# Nanobody changes at an acidic, leucine-rich surface of a VapC toxin

This site asked a binder to cover greasy side chains while accommodating the charges among them. On the target, a type II toxin-antitoxin system VapC family toxin from Mycobacteriales, leucines, prolines and a tryptophan lay beside aspartates and glutamates. Nonpolar groups benefit from burial, whereas carboxylates resist losing water unless offered a polar partner.

Target sequence: MGSNGLLDTSVLFSLDEIDPDELPDSWSISAITLAEIQAGPAAAKDPVEVARRANQAHVISELVDCIPFDARAAHAYAVIYAAVIQSGRKPARRAFDLLIASCAMAEGLDLYTRNPADFRGLEELIRIVAI

Starting nanobody: QVQLVESGGGSVQAGGSLRLSCVASGDTRRIIAYGWFRQAPGKEREGVAALDLITDKTYYADSVKGRFTVSLDNAKNTVYLQMNSLKPEDTALYYCAAARNILGRDIYASKVDYWGQGTQVTVSA

Predicted starting complex, target first:
Amino acid sequence: MGSNGLLDTSVLFSLDEIDPDELPDSWSISAITLAEIQAGPAAAKDPVEVARRANQAHVISELVDCIPFDARAAHAYAVIYAAVIQSGRKPARRAFDLLIASCAMAEGLDLYTRNPADFRGLEELIRIVAI
Amino acid sequence: QVQLVESGGGSVQAGGSLRLSCVASGDTRRIIAYGWFRQAPGKEREGVAALDLITDKTYYADSVKGRFTVSLDNAKNTVYLQMNSLKPEDTALYYCAAARNILGRDIYASKVDYWGQGTQVTVSA
């Protein structure tokens, strides 16, 4: 059985720097990550970067499986939110990260990230794989 | 299921050129990398060139860098390997490869999901 995982935005943007052996055998992204990528062209300052980001968004939309943020993820979010509060932290500081983690929890997927500190406190709820 | 069919192999004298083609068919929607590998008699299969579609990066083995070019024609689902300035040590069976993961700068064979049957390239001195 091959590994299956959800890549956060940090991993997706760093794919050209990551040893492929550190990636799961199959992987997907969340709709939250897709939204960040789709917003990219509008945030760019010059036409070359606009074009690059637009092409990136197109390729990812066509080639990569996307996990929706649905009611199951919303239920998972309640558990994650409580864990962040119990840790003494404010959920608003990590809103996108917590929504991504909710998708991973709802689907039973390991969460692959380059920034494991962004998910501190959630290690009992989801497996976080630092790469 | 993806099928890969290579063509364009043959015999050429050193210094010559060949262009290999690989037609991909079937469910190619999940393919995010294509590559070319080669295996000479008595040697291990080695990565030659890779095209990672998500990063839009191409990678080449040091032995072919500057001489070989990988490209994709999306309209034809066809991957090409342009081989220029061929040397006798380029003689090998060349395989088209497709992956549902990135191949990376080291062009990992272990990441390949689909292989072609191979096409022979022979370079005479």
């Amino acid at each position: 059985m091959g590994s299956n995982g959800l890549l956060d935005t940090s991993v997706l943007f760093s794919l050209d720097e990551i040893d492929p052996d550190e990636l799961p055998d199959s992987w997907s992204i969340s709709a939250i990550t897709l939204a960040e990528i789709q917003a990219g062209p509008a945030a760019a300052k010059d036409p070359v970067e606009v074009a690059r980001r637009a092409n990136q968004a197109h390729v990812i939309s066509e080639l990569v499986d996307c996990i929706p943020f649905d009611a199951r993820a919303a239920h998972a979010y309640a558990v994650i939110y409580a864990a962040v509060i119990q840790s003494g932290r404010k959920p608003a500081r990590r809103a996108f990260d917590l929504l991504i983690a909710s998708c991973a929890m709802a689907e039973g997927l390991d969460l692959y990230t380059r920034n494991p500190a962004d998910f501190r406190g959630l290690e009992e709820l989801i497996r976080i794989v630092a790469i | 299921q993806v099928q890969l069919v290579e063509s364009g192999g043959g015999s050429v004298q050193a210094g010559g050129s060949l262009r290999l083609s690989c037609v991909a068919s079937g469910d190619t929607r999940r393919i995010i990398a294509y590559g070319w590998f080669r295996q000479a008699p008595g040697k291990e299969r080695e990565g030659v060139a890779a095209l990672d579609l998500i990063t839009d990066k191409t990678y080449y083995a040091d032995s072919v860098k500057g001489r070989f070019t990988v490209s994709l024609d999306n309209a034809k689902n066809t991957v090409y390997l342009q081989m220029n300035s061929l040397k006798p040590e380029d003689t090998a069976l060349y395989y088209c490869a497709a992956a549902r993961n990135i191949l990376g700068r080291d062009i990992y064979a272990s990441k390949v999901d689909y292989w072609g049957q191979g096409t022979q390239v022979t370079v005479s001195a």

Residues are numbered sequentially along each chain, without an antibody numbering scheme. All structures and binding effects here were computed rather than measured, and may be mistaken.

In the starting model, the binder's CDR1 reached target Trp27 and Asp65, and its CDR2 met Leu15, Asp16, Trp27 and Leu63. CDR3 lay along the target's loop from Asp19 to Pro24, also touching Leu15 and Trp27. Each step changed the best design so far, called the reference, and was compared with it.

## 1. Positions 30, 108 and 111

Changing binder arginine 30 to tyrosine, tyrosine 108 to threonine and lysine 111 to valine greatly reduced predicted binding. Arg30 had formed a salt bridge with target Asp65, Tyr108 had hydrogen-bonded to Asp19, and Lys111 had bonded to the Pro20 backbone. The variant could not be placed reliably. Removing positive charge and reach near an acidic surface was a plausible cause, but no single change could be blamed. The starting design remained the reference.

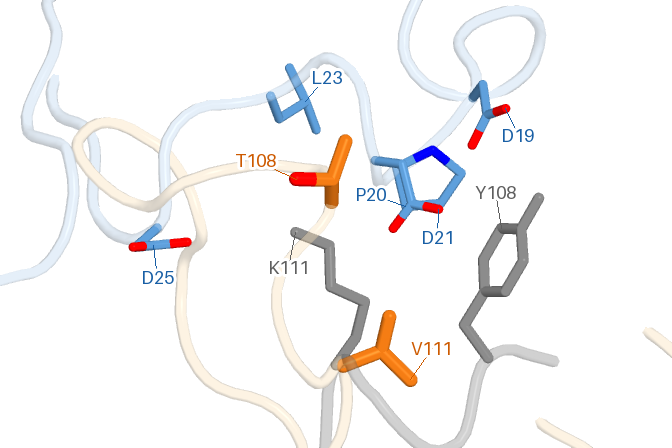
Lysine 111 to valine and tyrosine 108 to threonine, laid onto the earlier pose near target Asp19, Pro20 and Asp21, with old side chains gray, new ones orange and target residues blue. In every panel, a dashed line is a polar contact in that particular model; the discussion ignores those that don't recur across predictions.

## 2. Position 104

Glycine 104 to phenylalanine, in CDR3, ranked far lower and was dropped. The glycine had only grazed target Pro20, and the variant had no dependable binding geometry. The ring may have lacked room, or the loop may have needed a backbone shape that glycine adopts more easily.

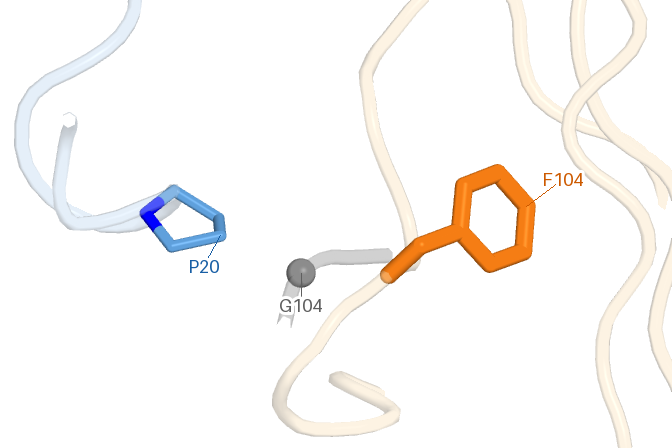
Glycine 104 to phenylalanine beside target Pro20.

## 3. Positions 101, 102 and 110

The calculation strongly disfavored asparagine 101 to serine, isoleucine 102 to valine and serine 110 to glycine together. Binder Asn101 had hydrogen-bonded to target Trp27 and the Pro24 backbone, while Ile102 had nestled against Leu15, Pro20 and Leu23. Ser110 had merely brushed Asp21. No convincing complex emerged, perhaps because the shorter side chains fell short of those partners. The reference stood.

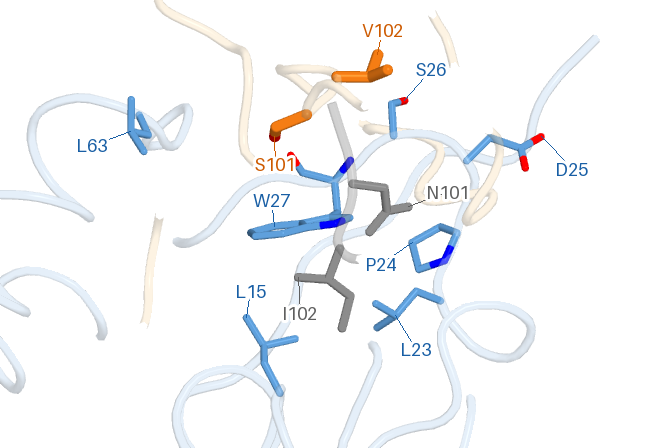
Isoleucine 102 to valine and asparagine 101 to serine, laid onto the earlier pose near target Leu15, Leu23, Pro24 and Trp27.

## 4. Positions 32, 101 and 102

Isoleucine 32 to leucine, asparagine 101 to valine and isoleucine 102 to histidine underperformed badly in silico and were discarded. Binder Ile32 had rested on target Trp27, and the variant's placement was too uncertain to assign new contacts. Valine could not supply the asparagine's side-chain hydrogen bonds, and histidine brought polarity to a nonpolar patch. Either might have contributed.

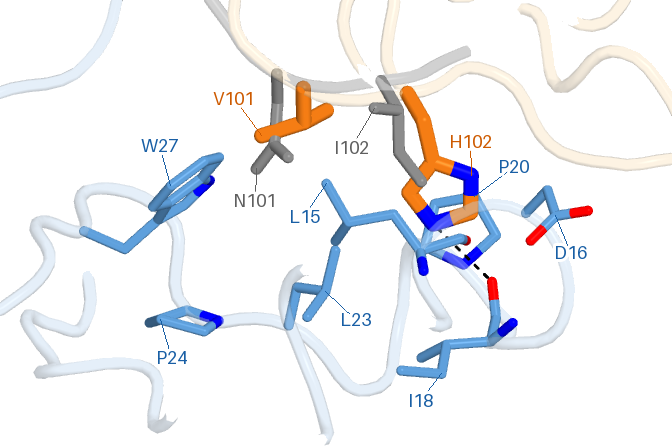
Isoleucine 102 to histidine and asparagine 101 to valine near target Leu15, Pro20, Leu23 and Trp27.

## 5. Positions 32 and 102

With isoleucine 32 to tyrosine and isoleucine 102 to phenylalanine, predicted binding fell sharply, and neither change was kept. The isoleucines had covered target Trp27 and the patch around Leu15, respectively. The variant found no credible pose, suggesting that at least one of these spots was a poor fit for a large, flat ring.

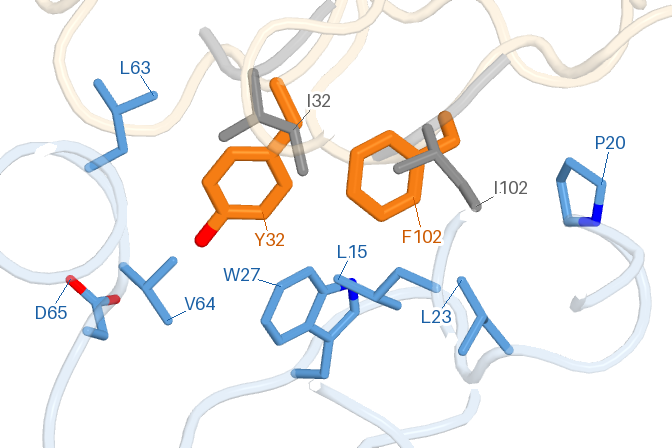
Isoleucine 102 to phenylalanine and isoleucine 32 to tyrosine near target Leu15, Leu23, Trp27 and Leu63.

## 6. Position 101

Asparagine 101 to aspartate, made alone, ranked far below the reference and was set aside. The binder could no longer be positioned with confidence, although the side chain had kept nearly the same shape. Asparagine's amide can donate a hydrogen bond to the backbone carbonyl of target Pro24, which a carboxylate cannot. That loss, perhaps with repulsion from the acidic surroundings, was the likely explanation.

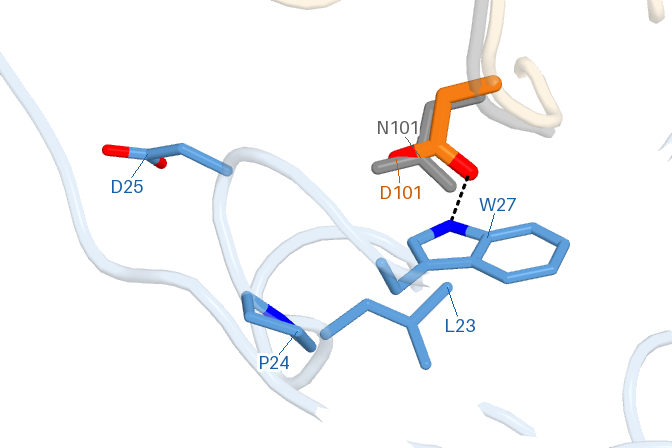
Asparagine 101 to aspartate near target Leu23, Pro24, Asp25 and Trp27.

## 7. Positions 101, 102 and 103

Asparagine 101 to arginine, isoleucine 102 to lysine and leucine 103 to asparagine were heavily disfavored by the calculation, leaving the reference intact. Binder Leu103 had only skimmed target Pro20, but the other changes put long, charged side chains in place of a compact amide and a hydrophobic contact. No trustworthy pose resulted. Positive charge apparently did not suit every part of this acidic target.

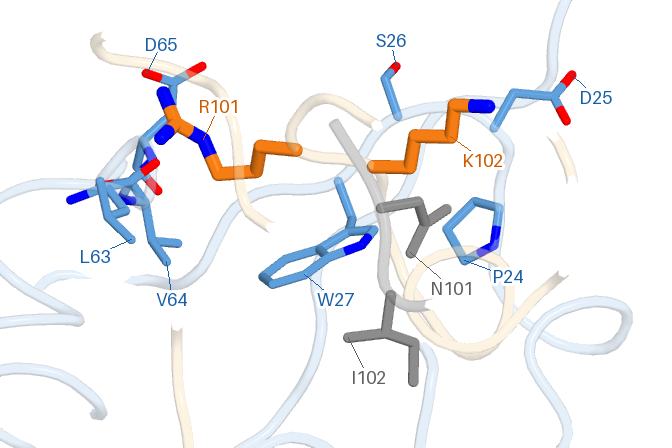
Asparagine 101 to arginine and isoleucine 102 to lysine, laid onto the earlier pose near target Pro24, Asp25, Trp27 and Asp65.

## 8. Position 108

Tyrosine 108 to arginine improved predicted binding and became the reference. The tyrosine had hydrogen-bonded to target Asp19 and lain against Asp19 and Pro20. Arginine kept the Pro20 contact and formed salt bridges with Asp19 and Asp21. It probably suited this loop because its hydrocarbon stem could cover the proline while its charged tip met the flanking carboxylates.

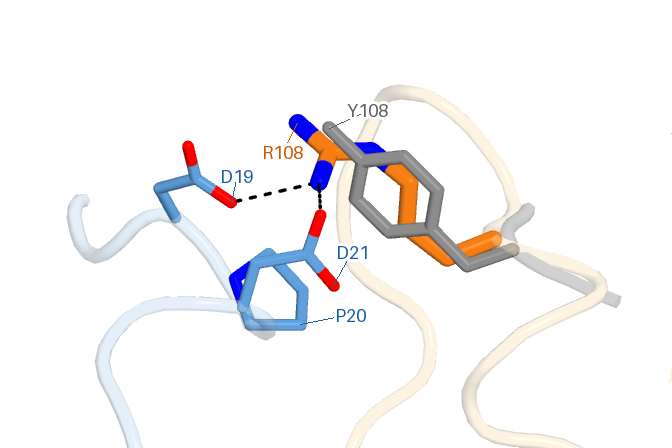
Tyrosine 108 to arginine beside target Asp19, Pro20 and Asp21.

## 9. Positions 101, 102 and 103

Asparagine 101 to threonine, isoleucine 102 to phenylalanine and leucine 103 to phenylalanine ranked much lower and were not retained. Binder Thr101 made only faint contact with target Leu23 and Trp27, without the asparagine's hydrogen bonds. Phe102 kept Leu15 and Leu23 but traded Pro20 for Asp16, and Phe103 stayed marginal.

Elsewhere, binder Ile32 left target Leu63 and Thr55 left Leu15. A new salt bridge from Lys111 to target Asp21 evidently did not compensate.

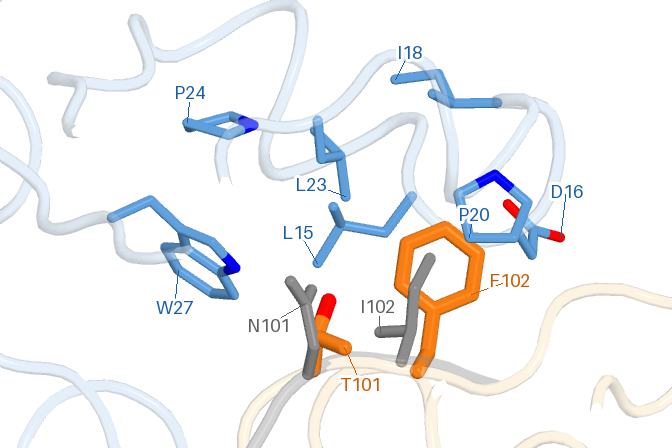
Isoleucine 102 to phenylalanine and asparagine 101 to threonine near target Leu15, Asp16, Leu23 and Trp27.

## 10. Positions 30, 103 and 105

Predicted binding was reduced by arginine 30 to tyrosine, leucine 103 to isoleucine and arginine 105 to tyrosine, so the reference stayed. Binder Tyr30 still leaned on target Asp65 but could not form the salt bridge. Ile103 grazed Pro20 as leucine had, and Tyr105 brushed Asp16 and Ile18, where arginine had made no lasting contact. Binder Ile32 also lost target Leu63. Removing positive charge may have outweighed the light new contacts.

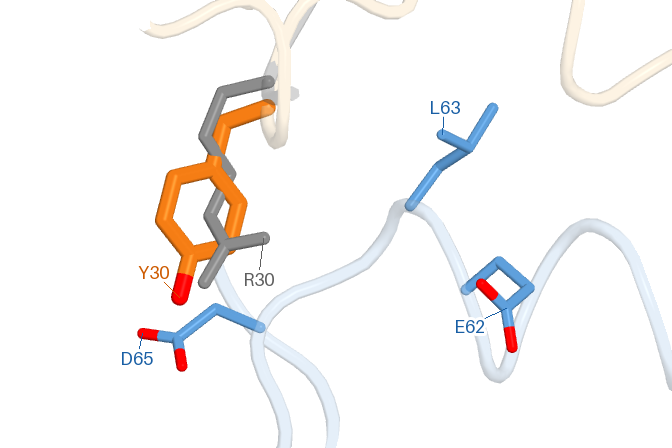
Arginine 30 to tyrosine near target Glu62, Leu63 and Asp65.

## 11. Position 105

Arginine 105 to tryptophan underperformed in silico and was not adopted. The indole settled against target Ile18, Asp19 and Pro20, whereas the arginine had held no steady partner, so the contacts did not explain the decline. Arginine may have supplied longer-range attraction to the acidic loop, or the ring may have shielded Asp19 from water.

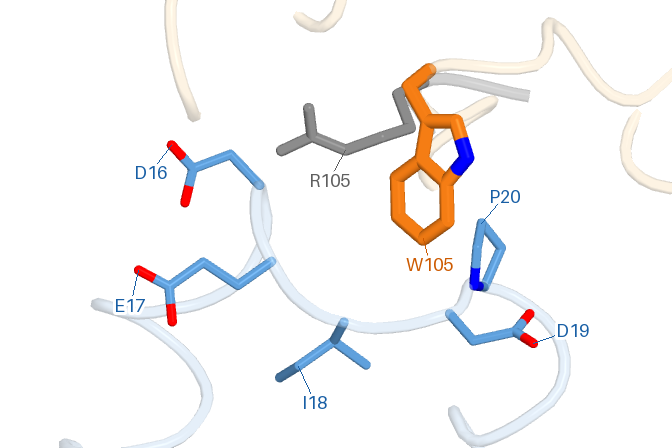
Arginine 105 to tryptophan beside target Ile18, Asp19 and Pro20.

## 12. Positions 56 and 102

Aspartate 56 to glutamine with isoleucine 102 to proline ranked higher, and both entered the reference. In CDR2, binder Gln56 lightly touched target Asn55, where the aspartate had lacked a stable contact. Pro102 retained Leu15 and Leu23 but gave up Pro20. Binder Asn101 gained contact with target Leu23, while Ile32 lost Leu63. Removing a negative charge or stiffening CDR3 could have helped, but the effects were not separated.

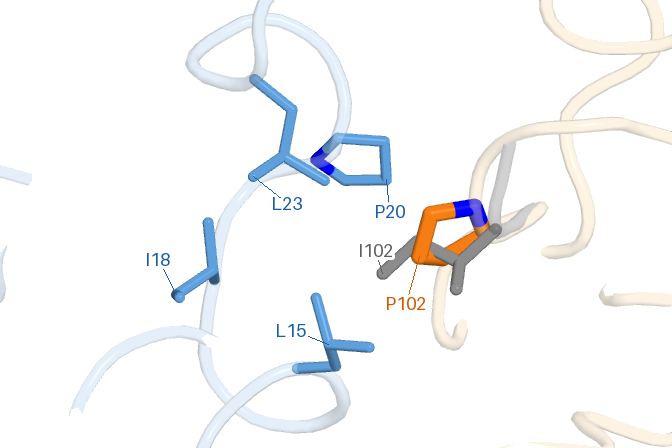
Isoleucine 102 to proline near target Leu15, Pro20 and Leu23.

## 13. Positions 29 and 108

The calculation disfavored arginine 29 to isoleucine with arginine 108 to valine, and the reference held. Either residue at binder position 29 only grazed target Glu62 and Leu63. Val108 still covered Pro20 but lost the salt bridges to Asp19 and Asp21, the likeliest cost in light of step 8. New contacts from binder Ser110 and Lys111 to target Asp21, and from Ile32 to Leu63, were apparently not enough.

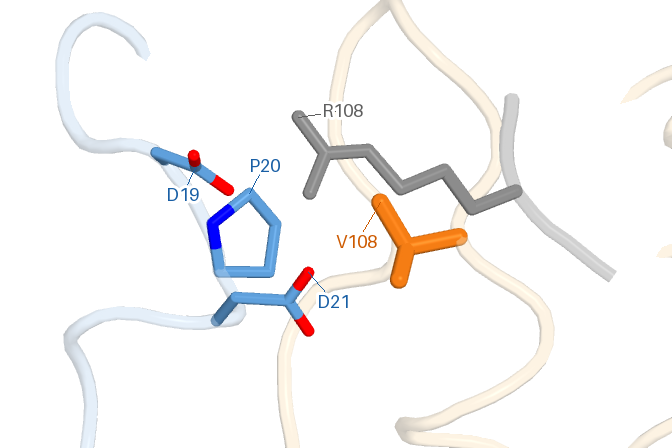
Arginine 108 to valine beside target Asp19, Pro20 and Asp21.

## 14. Positions 59, 102 and 103

Tyrosine 59 to isoleucine, proline 102 to leucine and leucine 103 to valine lowered predicted binding and were left behind. Binder Ile59 lost the tyrosine's slight touch on target Asp16. Leu102 added Trp27 to the proline's contacts, and Val103 brushed Pro20 and Leu23.

CDR2 gained contacts with target Arg52 and Gln56, but binder Leu53 left target Leu63, Asn101 left Leu23, and Arg105 lost a hydrogen bond that the reference had made to the Asp16 backbone. These mixed shifts pointed to no single cause.

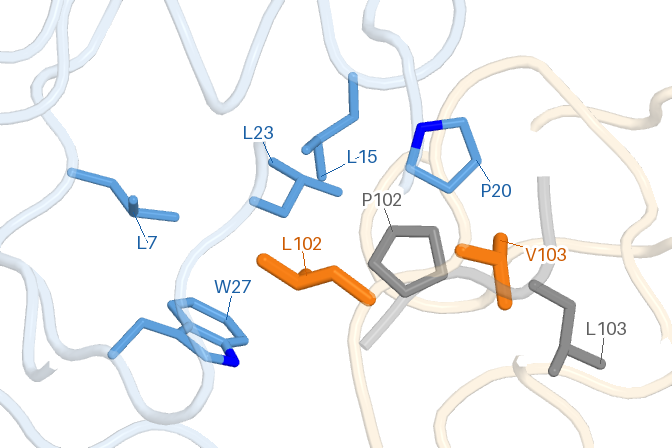
Proline 102 to leucine and leucine 103 to valine near target Leu15, Pro20, Leu23 and Trp27.

## 15. Position 108

Returning arginine 108 to tyrosine ranked far lower, so arginine stayed. The ring lay on target Pro20 without the salt bridges to Asp19 and Asp21. Binder Asn101 also lost target Leu23 and its bond to the Pro24 backbone, and Arg105 lost its bond to the Asp16 backbone, although Tyr59 gained a hydrogen bond to Asp16. The spread of these losses suggested that Arg108 helped seat the rest of CDR3.

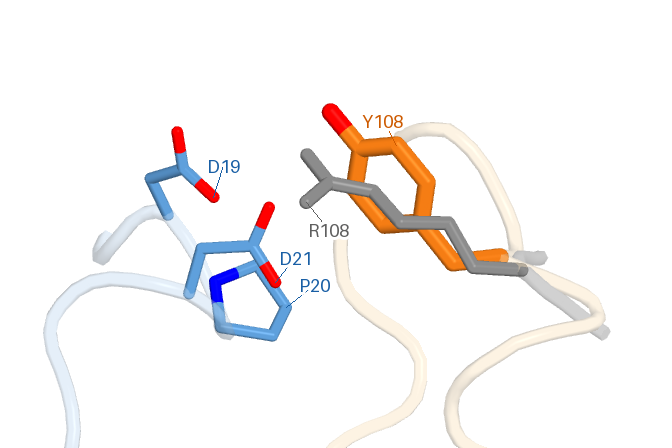
Arginine 108 to tyrosine beside target Asp19, Pro20 and Asp21.

## 16. Positions 52, 55 and 102

Aspartate 52 to glutamate, threonine 55 to serine and proline 102 to isoleucine outperformed the reference in silico and were carried forward. Binder position 52 made no persistent contact in either form, and Ser55 touched target Asp16 more lightly than threonine had. Ile102 regained Pro20 alongside Leu15 and Leu23. Binder Lys111 gained contact with target Asp21, while Asn101 left Leu23. Fuller coverage of the nonpolar patch was a plausible benefit, though the CDR2 changes may also have mattered.

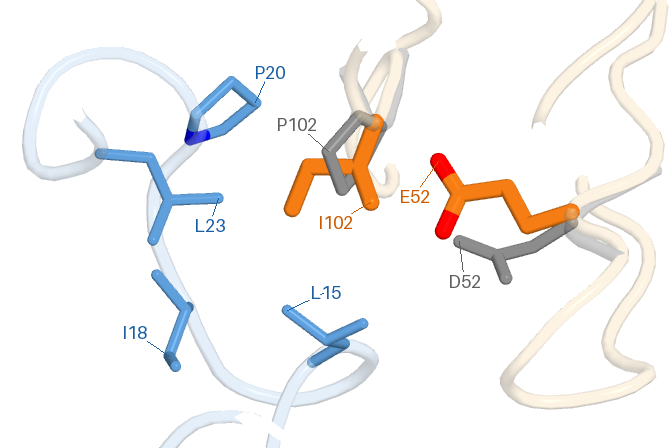
Proline 102 to isoleucine and aspartate 52 to glutamate, with target Leu15, Pro20 and Leu23.

## 17. Position 103

Leucine 103 to isoleucine left predicted binding essentially unchanged, and leucine was kept. Both isomers only skimmed target Pro20, consistent with a peripheral position that tolerated this small change of shape. Binder Leu53 lost contact with target Leu63 at no evident net cost.

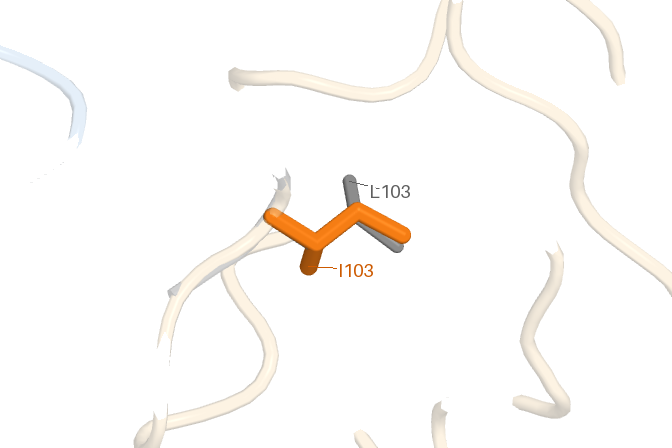
Leucine 103 to isoleucine, with no target residue close enough to be drawn.

## 18. Positions 53 and 106

Leucine 53 to phenylalanine with aspartate 106 to histidine ranked about level with the reference and did not replace it. Binder Phe53 covered target Leu63 as leucine had, and position 106 remained without a steady partner. Binder Ile32 gained target Leu63, while Asn101 and Ser110 formed hydrogen bonds to the Asp25 backbone and Asp21, respectively. These gains may have been offset as binder Ile54 left target Leu12 and Lys111 lost its salt bridge to Asp21.

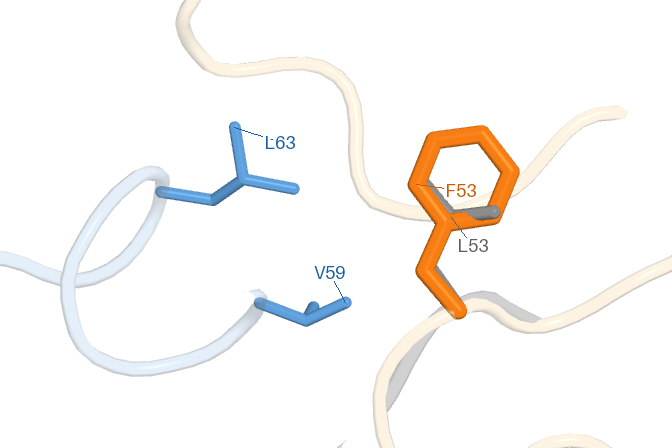
Leucine 53 to phenylalanine near target Val59 and Leu63.

## The resulting design

The best design came from step 16 and ranked far above the start, with a confidently predicted interface. It carried aspartate 52 to glutamate, threonine 55 to serine, aspartate 56 to glutamine and tyrosine 108 to arginine, with isoleucine restored at position 102.

Final nanobody: QVQLVESGGGSVQAGGSLRLSCVASGDTRRIIAYGWFRQAPGKEREGVAALELISQKTYYADSVKGRFTVSLDNAKNTVYLQMNSLKPEDTALYYCAAARNILGRDIRASKVDYWGQGTQVTVSA

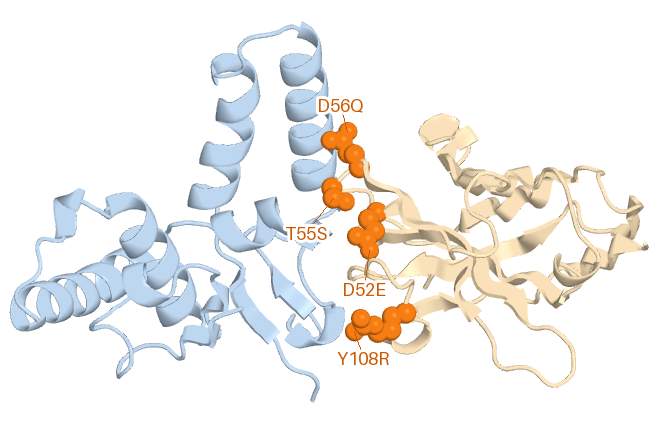
The whole final complex, with the target pale blue, the binder pale orange and side chains that differ from the start as orange spheres.

## What this target wants from a binder

The predictions favored positive side chains placed at specific carboxylates. Binder Arg108, spanning target Asp19 and Asp21, had the clearest support, from changes in both directions. In the final model, binder Lys111 also paired with target Asp21, Lys57 with Asp16 and Arg30 with Asp65, while Arg105 bonded to the Asp16 backbone.

Between the charges, the calculation preferred a compact neutral amide, binder Asn101, to engage target Pro24 and Trp27. Nonpolar side chains covered the greasy surface: binder Ile102 on target Leu15, Pro20 and Leu23, Ile32 on Trp27, Leu53 on Leu63, and Ile54 on Leu12, Leu15 and Ile60. Binder Gln56 hydrogen-bonded to target Asn55 and the Arg52 backbone. None of these positions except 101 was changed alone, so their individual roles were less certain.

The predictions argued against removing the charge at binder position 108, putting a carboxylate at 101, or placing a large ring at 104 or 105. Designs with aromatic or charged residues at 102 also ranked far lower, though always alongside other changes. Overall, they favored matching each part of the site chemically over simply adding contact.